# Designing a nanobody against a DUF1653 domain-containing protein

The target is a bacterial DUF1653 domain-containing protein: MSDLITPGKYMHYKGNVYEVLGTAKHSETEEDLVLYFPAKTPGQLWVRPLAMFLEYIELNGEKTQRFKKIQ

The starting nanobody, numbered sequentially along its chain: QVQLVESGGGLVQAGGSLRLACIASGRTSSIKMMAWFRQAPGKEREFVAAITWSGGRTYYGESVKGRFTISRDNAKNTVYLQMNRLKPEDTAVYFCAADIDPVYLNLEPSGFDFWGQGTQVTVSS

Here is the predicted structure of the unmutated complex.
Amino acid sequence: MSDLITPGKYMHYKGNVYEVLGTAKHSETEEDLVLYFPAKTPGQLWVRPLAMFLEYIELNGEKTQRFKKIQ
Amino acid sequence: QVQLVESGGGLVQAGGSLRLACIASGRTSSIKMMAWFRQAPGKEREFVAAITWSGGRTYYGESVKGRFTISRDNAKNTVYLQMNRLKPEDTAVYFCAADIDPVYLNLEPSGFDFWGQGTQVTVSS
């Protein structure tokens, strides 16, 4: 597991909470993917590239973390 | 960094039609989805329709399905809502919204980053 991400609750900048289970490698590209699901509606596992998950985005001229660990 | 301006609202008799437009400006290349919501006095904001910016996939609220059509003109950074067979219960302020990071399909107001100021639609009997 990357030191940059640990399992737990993360808050998206829109305010919704997601459970991160960990990471996996894409078998063909070797890209690291974050495994997660919305805390409110567990049941469907989603993935997103690790770099995109950790990215800062620009909102109203300010850089904001896309996802921020909260637990 | 995204500004949304609605137009096309007004007063119309029941059974009539209106076409709303929402023009996006600023950092429009970041937009992934656009939507229309509406809010009647004393009620919560209700999802009306949404369209993906790329691919043109559409979604509709159950109360408007078959009567309303959402469309886009990417060259003009504009999303339209064609409202047909209007009913008095369609009376509301209609808001345009934009989503720049759709983590999953979330059609609640909390899924959208930028909002217009709204345009009034009034349907008289």

All structures and outcomes here come from computation, and none is an experimental measurement.

## The middle of CDR3

Is L105P a gain, a loss or a wash? It is a predicted gain. The starting design has no reliable placement on the target, whereas this variant settles with its new proline against the target's W46. Proline stiffens a loop and stacks well on aromatic rings, and either property could be helping. This variant becomes the running best.

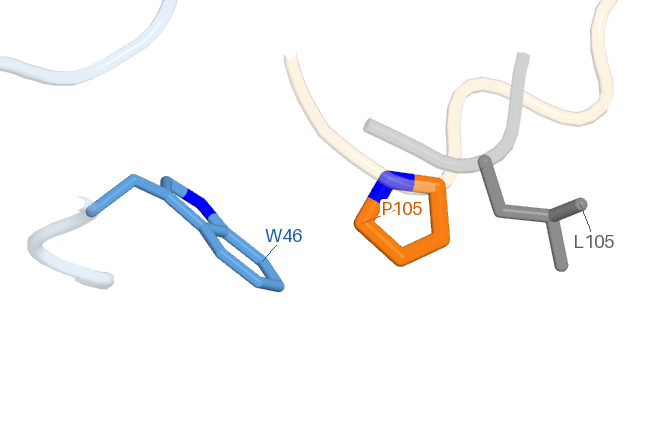
L105P beside the target's W46, with the old side chain gray, the new one orange and target residues blue. Each close-up shows one of several predicted models, with close polar atoms joined by dashes; the description keeps to bonds found in a majority of the models.

Would M33A with V103P change how the binder holds the target? Yes, it is predicted to bind more strongly, and both edits carry forward. Position 33, in CDR1, makes no consistent contact before or after. P103, like the valine it replaces, rests against the target's H12, Y18, Y36 and F67 and forms a backbone hydrogen bond to Y36. These unchanged contacts don't explain the gain, and neither edit can be credited alone.

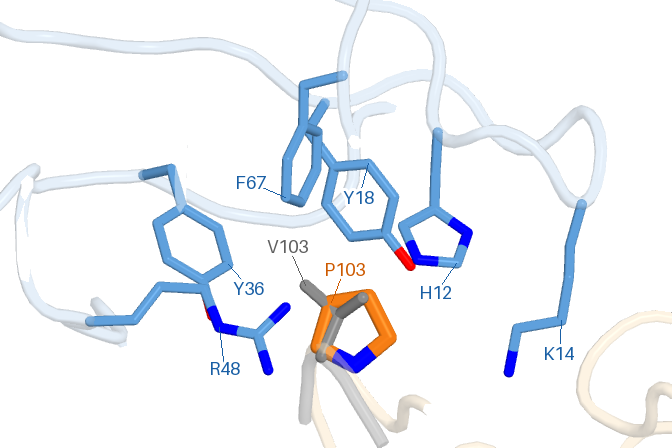
V103P among the target's H12, K14, Y18, Y36, R48 and F67.

Is complex formation favored or disfavored by D99E with Y104W? It is strongly disfavored in the prediction, and no dependable pose remains. In the running best, D99 forms a salt bridge with the target's K14, and Y104 lies against the target's Y18, P38 and W46. Both edits preserve the chemistry but enlarge the side chain, so either might spoil the fit.

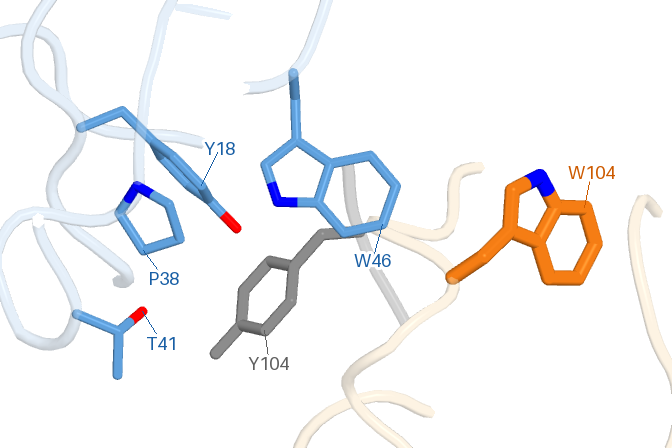
Y104W near the target's Y18, P38, T41 and W46.

Would you keep the P102R variant or drop it? Keep it, since predicted binding improves. The proline only grazes the target's K14 and R48, while the arginine makes a backbone hydrogen bond to R48. Both target residues are positive, so attraction to them is an unlikely cause. The loop may instead take a shape that presents its backbone better.

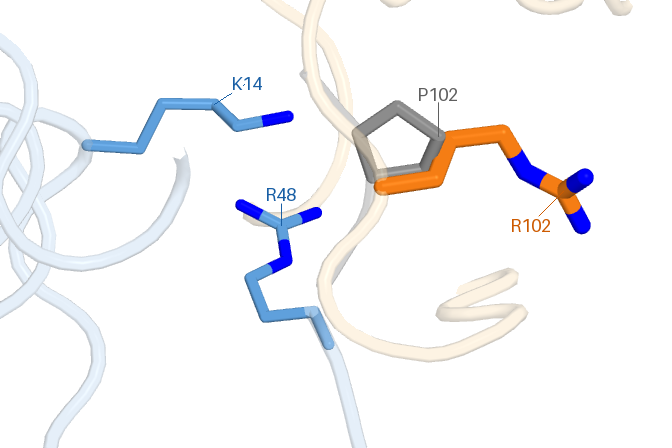
P102R near the target's K14 and R48.

Would you agree that P103Q with Y104N makes a better binder than the running best? The prediction disagrees: binding is far worse, with no trustworthy placement. Two rings that nestle against the target's aromatic residues give way to polar amides, which probably suit that nonpolar surface poorly.

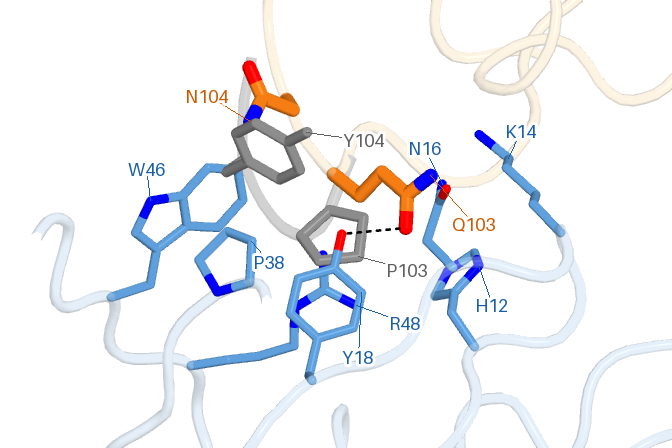
P103Q and Y104N with the target's H12, K14, N16, Y18, P38, W46 and R48.

## Along the CDR3 loop

Does the binder bind better with R102Y and S110N? No, it is predicted to bind far worse. Y102 only brushes the target's R48, losing the backbone hydrogen bond. N110 still hydrogen-bonds to the target's N16 but lacks the additional backbone bond that serine makes. Each edit costs a bond, so the blame can't be assigned to just one.

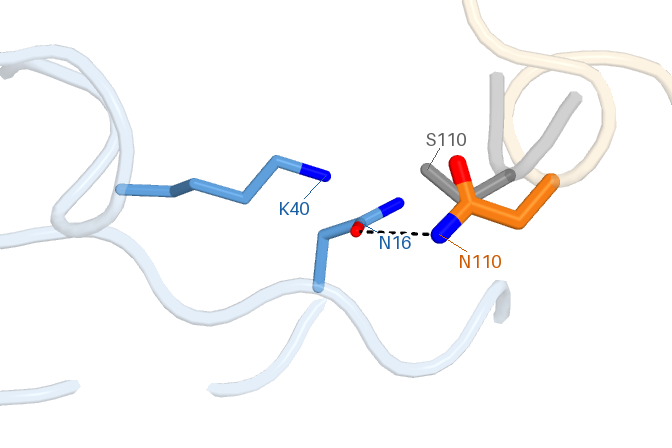
S110N near the target's N16 and K40.

Does P103A come out as a gain, a loss or a wash? It is a large computed loss. Alanine retains the backbone bond to the target's Y36 and the contact with Y18, but no longer reaches the rings of H12, Y36 and F67. Valine and proline both reach them, which suggests that this pocket needs more nonpolar bulk than a methyl group offers.

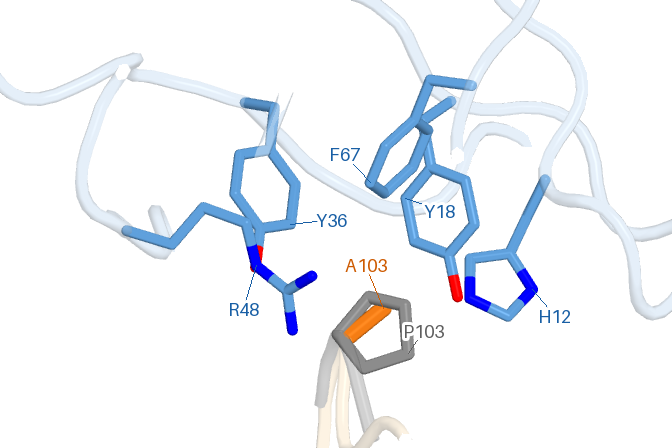
P103A among the target's H12, Y18, Y36, R48 and F67.

Would P103K with Y104L bind any differently from the running best? Yes, far more weakly by prediction, and the pose becomes uncertain. Lysine brings a long, charged chain to the aromatic pocket that proline fills. Leucine stays nonpolar but lacks the flat ring that tyrosine lays against the target's Y18, P38 and W46. Either could be responsible.

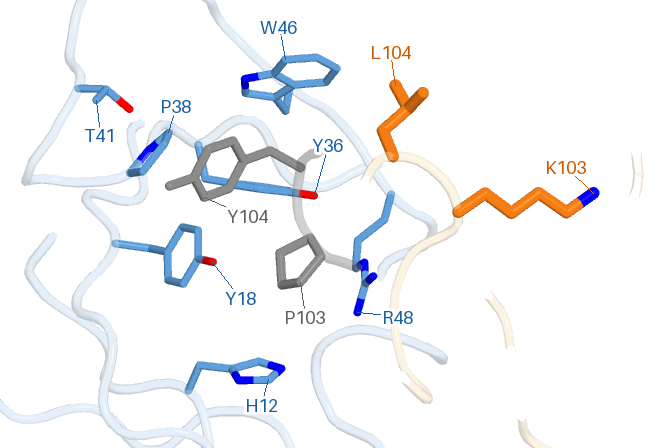
P103K and Y104L, laid onto the earlier design's pose, with the target's H12, Y18, Y36, P38, T41, W46 and R48.

Do I100Y and F112P together favor or disfavor the complex? They heavily disfavor the modelled complex. I100 only skims the target's Y13 and L59, whereas Y100 leans on L59 and gains a backbone hydrogen bond to the target's R66. Position 112 touches the target's K14 lightly with either side chain.

The pose shifts, however. The binder's D113 now meets L59, and its K32 meets the target's M52 while coming close to the like-charged R66. The binder's D101 loses its packing against Y13 and its backbone bond to K14, and R102 loses its bond to the target's R48. The new contacts apparently fail to make up for the old ones.

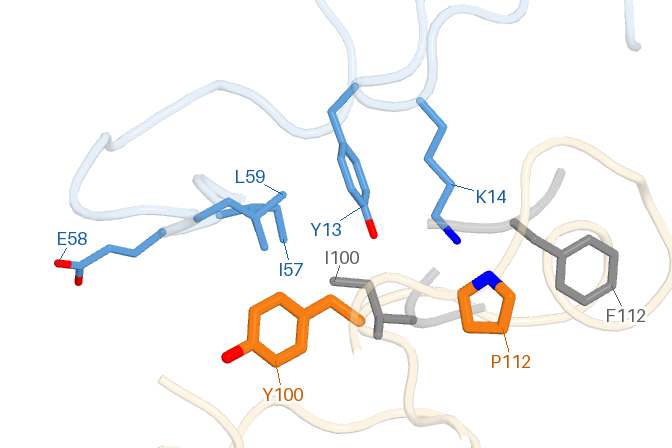
I100Y and F112P with the target's Y13, K14, I57, E58 and L59.

Should the variant with P105A and F112Y be kept or dropped? Drop it, because predicted binding suffers badly and no clear pose emerges. Alanine removes the proline ring that sits on the target's W46, and tyrosine adds a hydroxyl to a residue with little target contact. The earlier gain from L105P makes the lost proline a plausible cause, though this pair can't establish that.

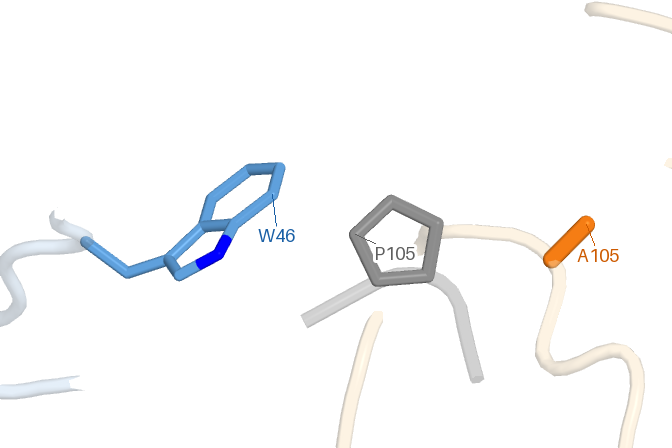
P105A, laid onto the earlier design's pose, beside the target's W46.

Suppose someone claims that G55S with Y104W beats the running best: do you agree? The prediction agrees, and both edits carry forward. Position 55, in CDR2, has no lasting target contact as glycine or serine. W104 keeps tyrosine's contacts with the target's Y18, P38 and W46 and also reaches T41. Its broader ring is a likely source of the gain, although G55S may contribute. This also points to D99E as the trouble in the earlier tryptophan variant, with the caveat that position 102 has since changed.

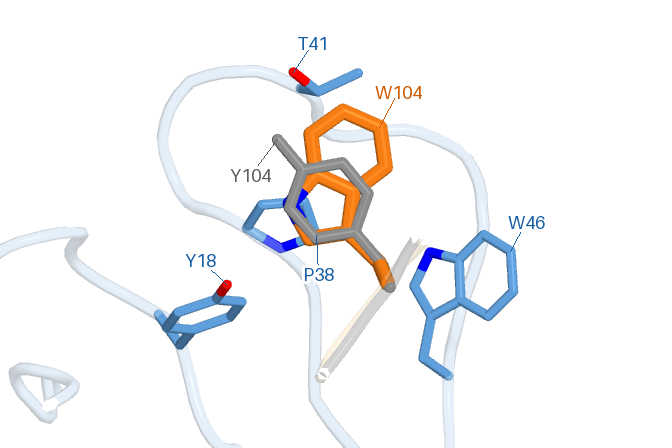
Y104W with the target's Y18, P38, T41 and W46.

Does N106V make the binder bind better? No, computed binding is much worse. A faint contact with the target's N16 becomes a faint one with its Y18, which hardly explains the loss. Asparagine often supports turns that branched valine fits poorly, so the cause may lie in the loop's shape.

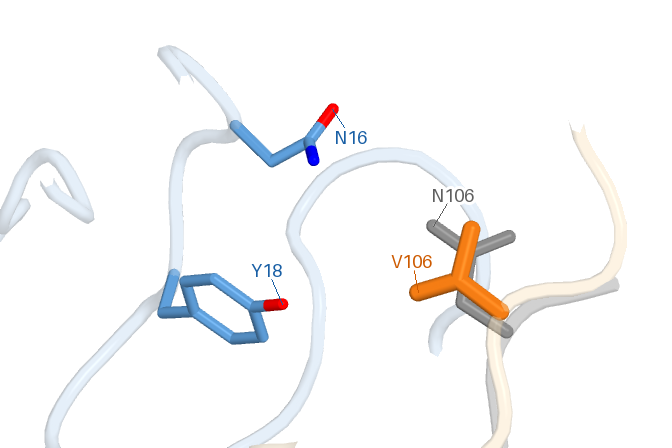
N106V near the target's N16 and Y18.

## The C-terminal side of CDR3 and its neighbors

Is F112I a gain, a loss or a wash? It is a large predicted loss, leaving the binder without a convincing pose. F112's glancing contact with the target's K14 can't account for that. All three replacements tried here appear in much poorer variants, so phenylalanine may support the loop from within the nanobody.

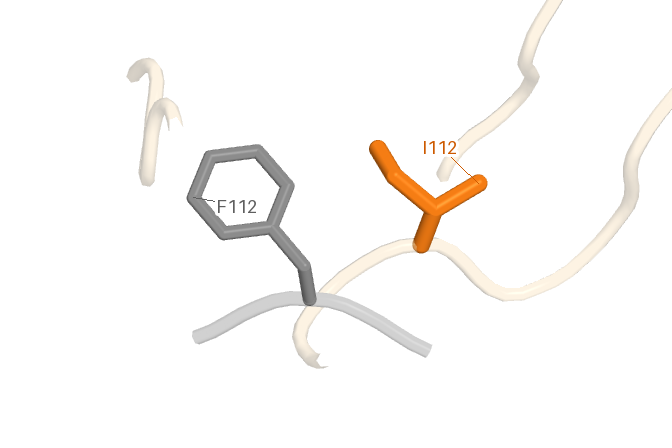
F112I, with no target residue near enough to be drawn.

Would S110L alter binding relative to the running best? Yes, it is expected to be far weaker. Serine makes both a side-chain and a backbone hydrogen bond with the target's N16, while leucine holds no stable contact. The binder's D113 also stops packing against the target's K14. Together with the asparagine variant, this suggests that the site needs a residue both small and polar.

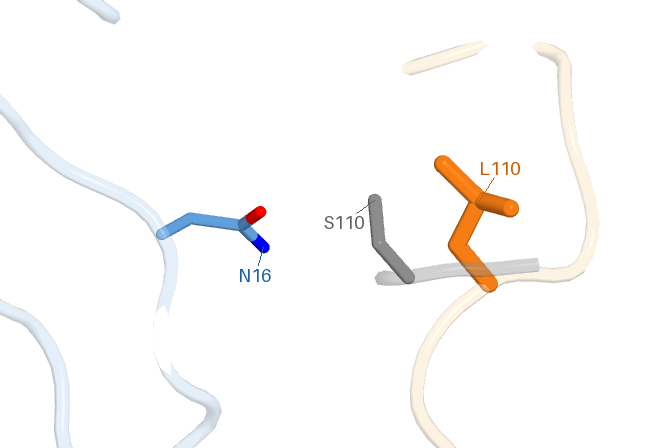
S110L beside the target's N16.

Is the complex favored or disfavored by D113S? It is sharply disfavored in the model, and the binder's placement becomes unreliable. D113 packs against the target's Y13 and K14, hydrogen-bonding to the first and forming a salt bridge with the second. Serine is shorter and uncharged, so it probably can't supply this anchor.

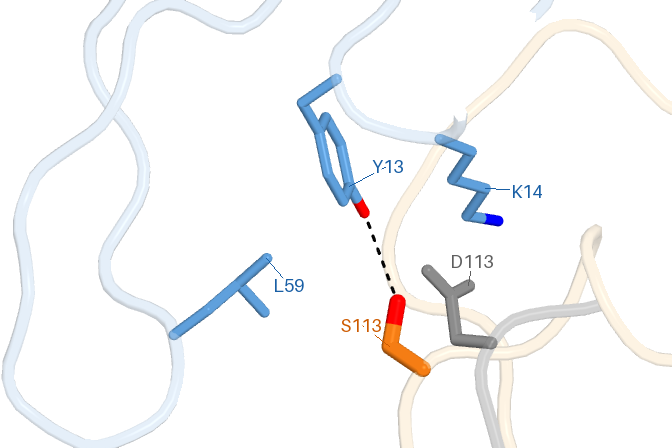
D113S near the target's Y13, K14 and L59.

Would you keep or drop P103E with W104Y? Drop it, as predicted binding falls steeply. E103 loses the contacts in the aromatic pocket, and Y104 only grazes the target's W46. The binder's I100 gains a backbone bond to the target's R66, but R102 and S110 lose theirs to the target's R48 and N16, and P105 leaves W46. Tyrosine packs well at 104 in earlier designs, so the charge at 103 is the likelier cause.

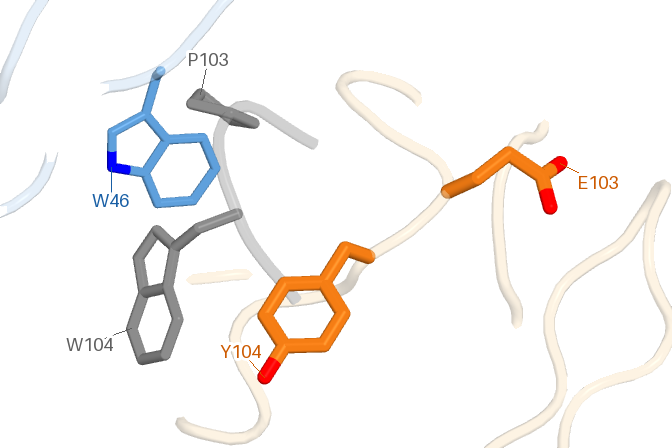
P103E and W104Y beside the target's W46, with the old binder laid onto the new pose.

Is it fair to call the variant with R102E and D113H a better binder than the running best? No, it is predicted to be far worse, with no settled pose. Glutamate might seem a good partner for the target's R48, but the existing bond there uses the backbone. Histidine removes the negative charge that pairs with the target's K14. Given D113S, that could be enough, leaving the effect of R102E unknown.

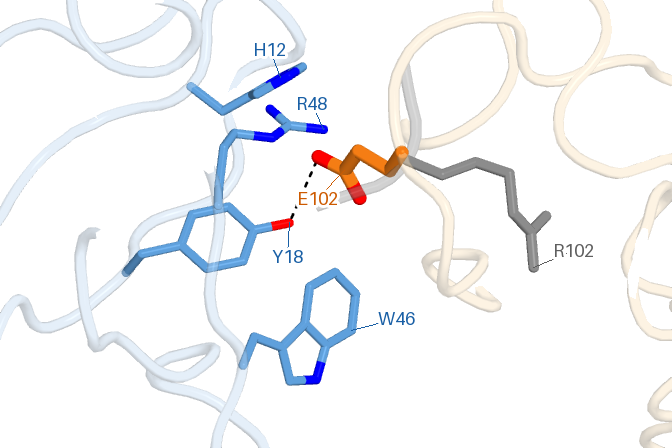
R102E with the target's H12, Y18, W46 and R48.

## What this target wants from a binder

The best design overall carries M33A, G55S, P102R, V103P, Y104W and L105P. Its modelled interface is confident, and it is predicted to bind far better than the start.

Its sequence is: QVQLVESGGGLVQAGGSLRLACIASGRTSSIKAMAWFRQAPGKEREFVAAITWSSGRTYYGESVKGRFTISRDNAKNTVYLQMNRLKPEDTAVYFCAADIDRPWPNLEPSGFDFWGQGTQVTVSS

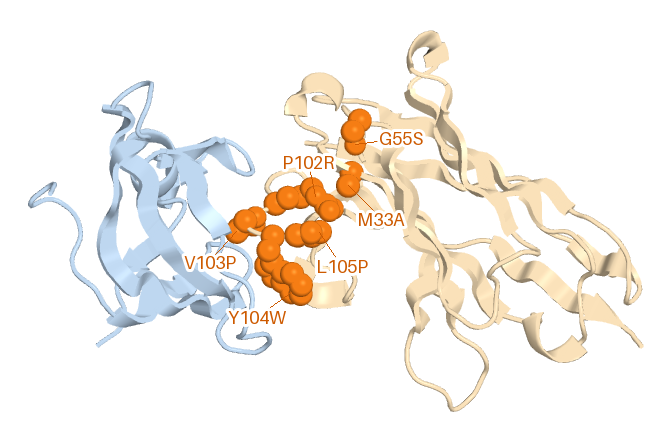
The final complex, with the target pale blue, the binder pale orange and side chains that differ from the start as orange spheres.

The predictions favor an interface carried almost entirely by CDR3, with a small addition from the binder's Q1 at the target's E58 and L59. They favor a compact nonpolar residue such as proline at 103, filling the pocket of the target's H12, Y18, Y36 and F67. Beside it belong a broad aromatic ring at 104 and a proline at 105, both against the target's W46.

Around this core, the favored design has three aspartates facing positive target residues. D99 and D113 pair with K14, and D101, never itself edited, pairs with R48 and R66. The binder's R102 and G111 add backbone bonds to the target's R48 and K14 respectively, and a small polar serine at 110 bonds to the target's N16.

The predictions argue against shrinking position 103 or making it polar or charged, enlarging 110, removing the charge at 113 and, less certainly, lengthening D99. They also favor keeping the binder's N106 and F112, which make little contact with the target but may hold the loop in shape.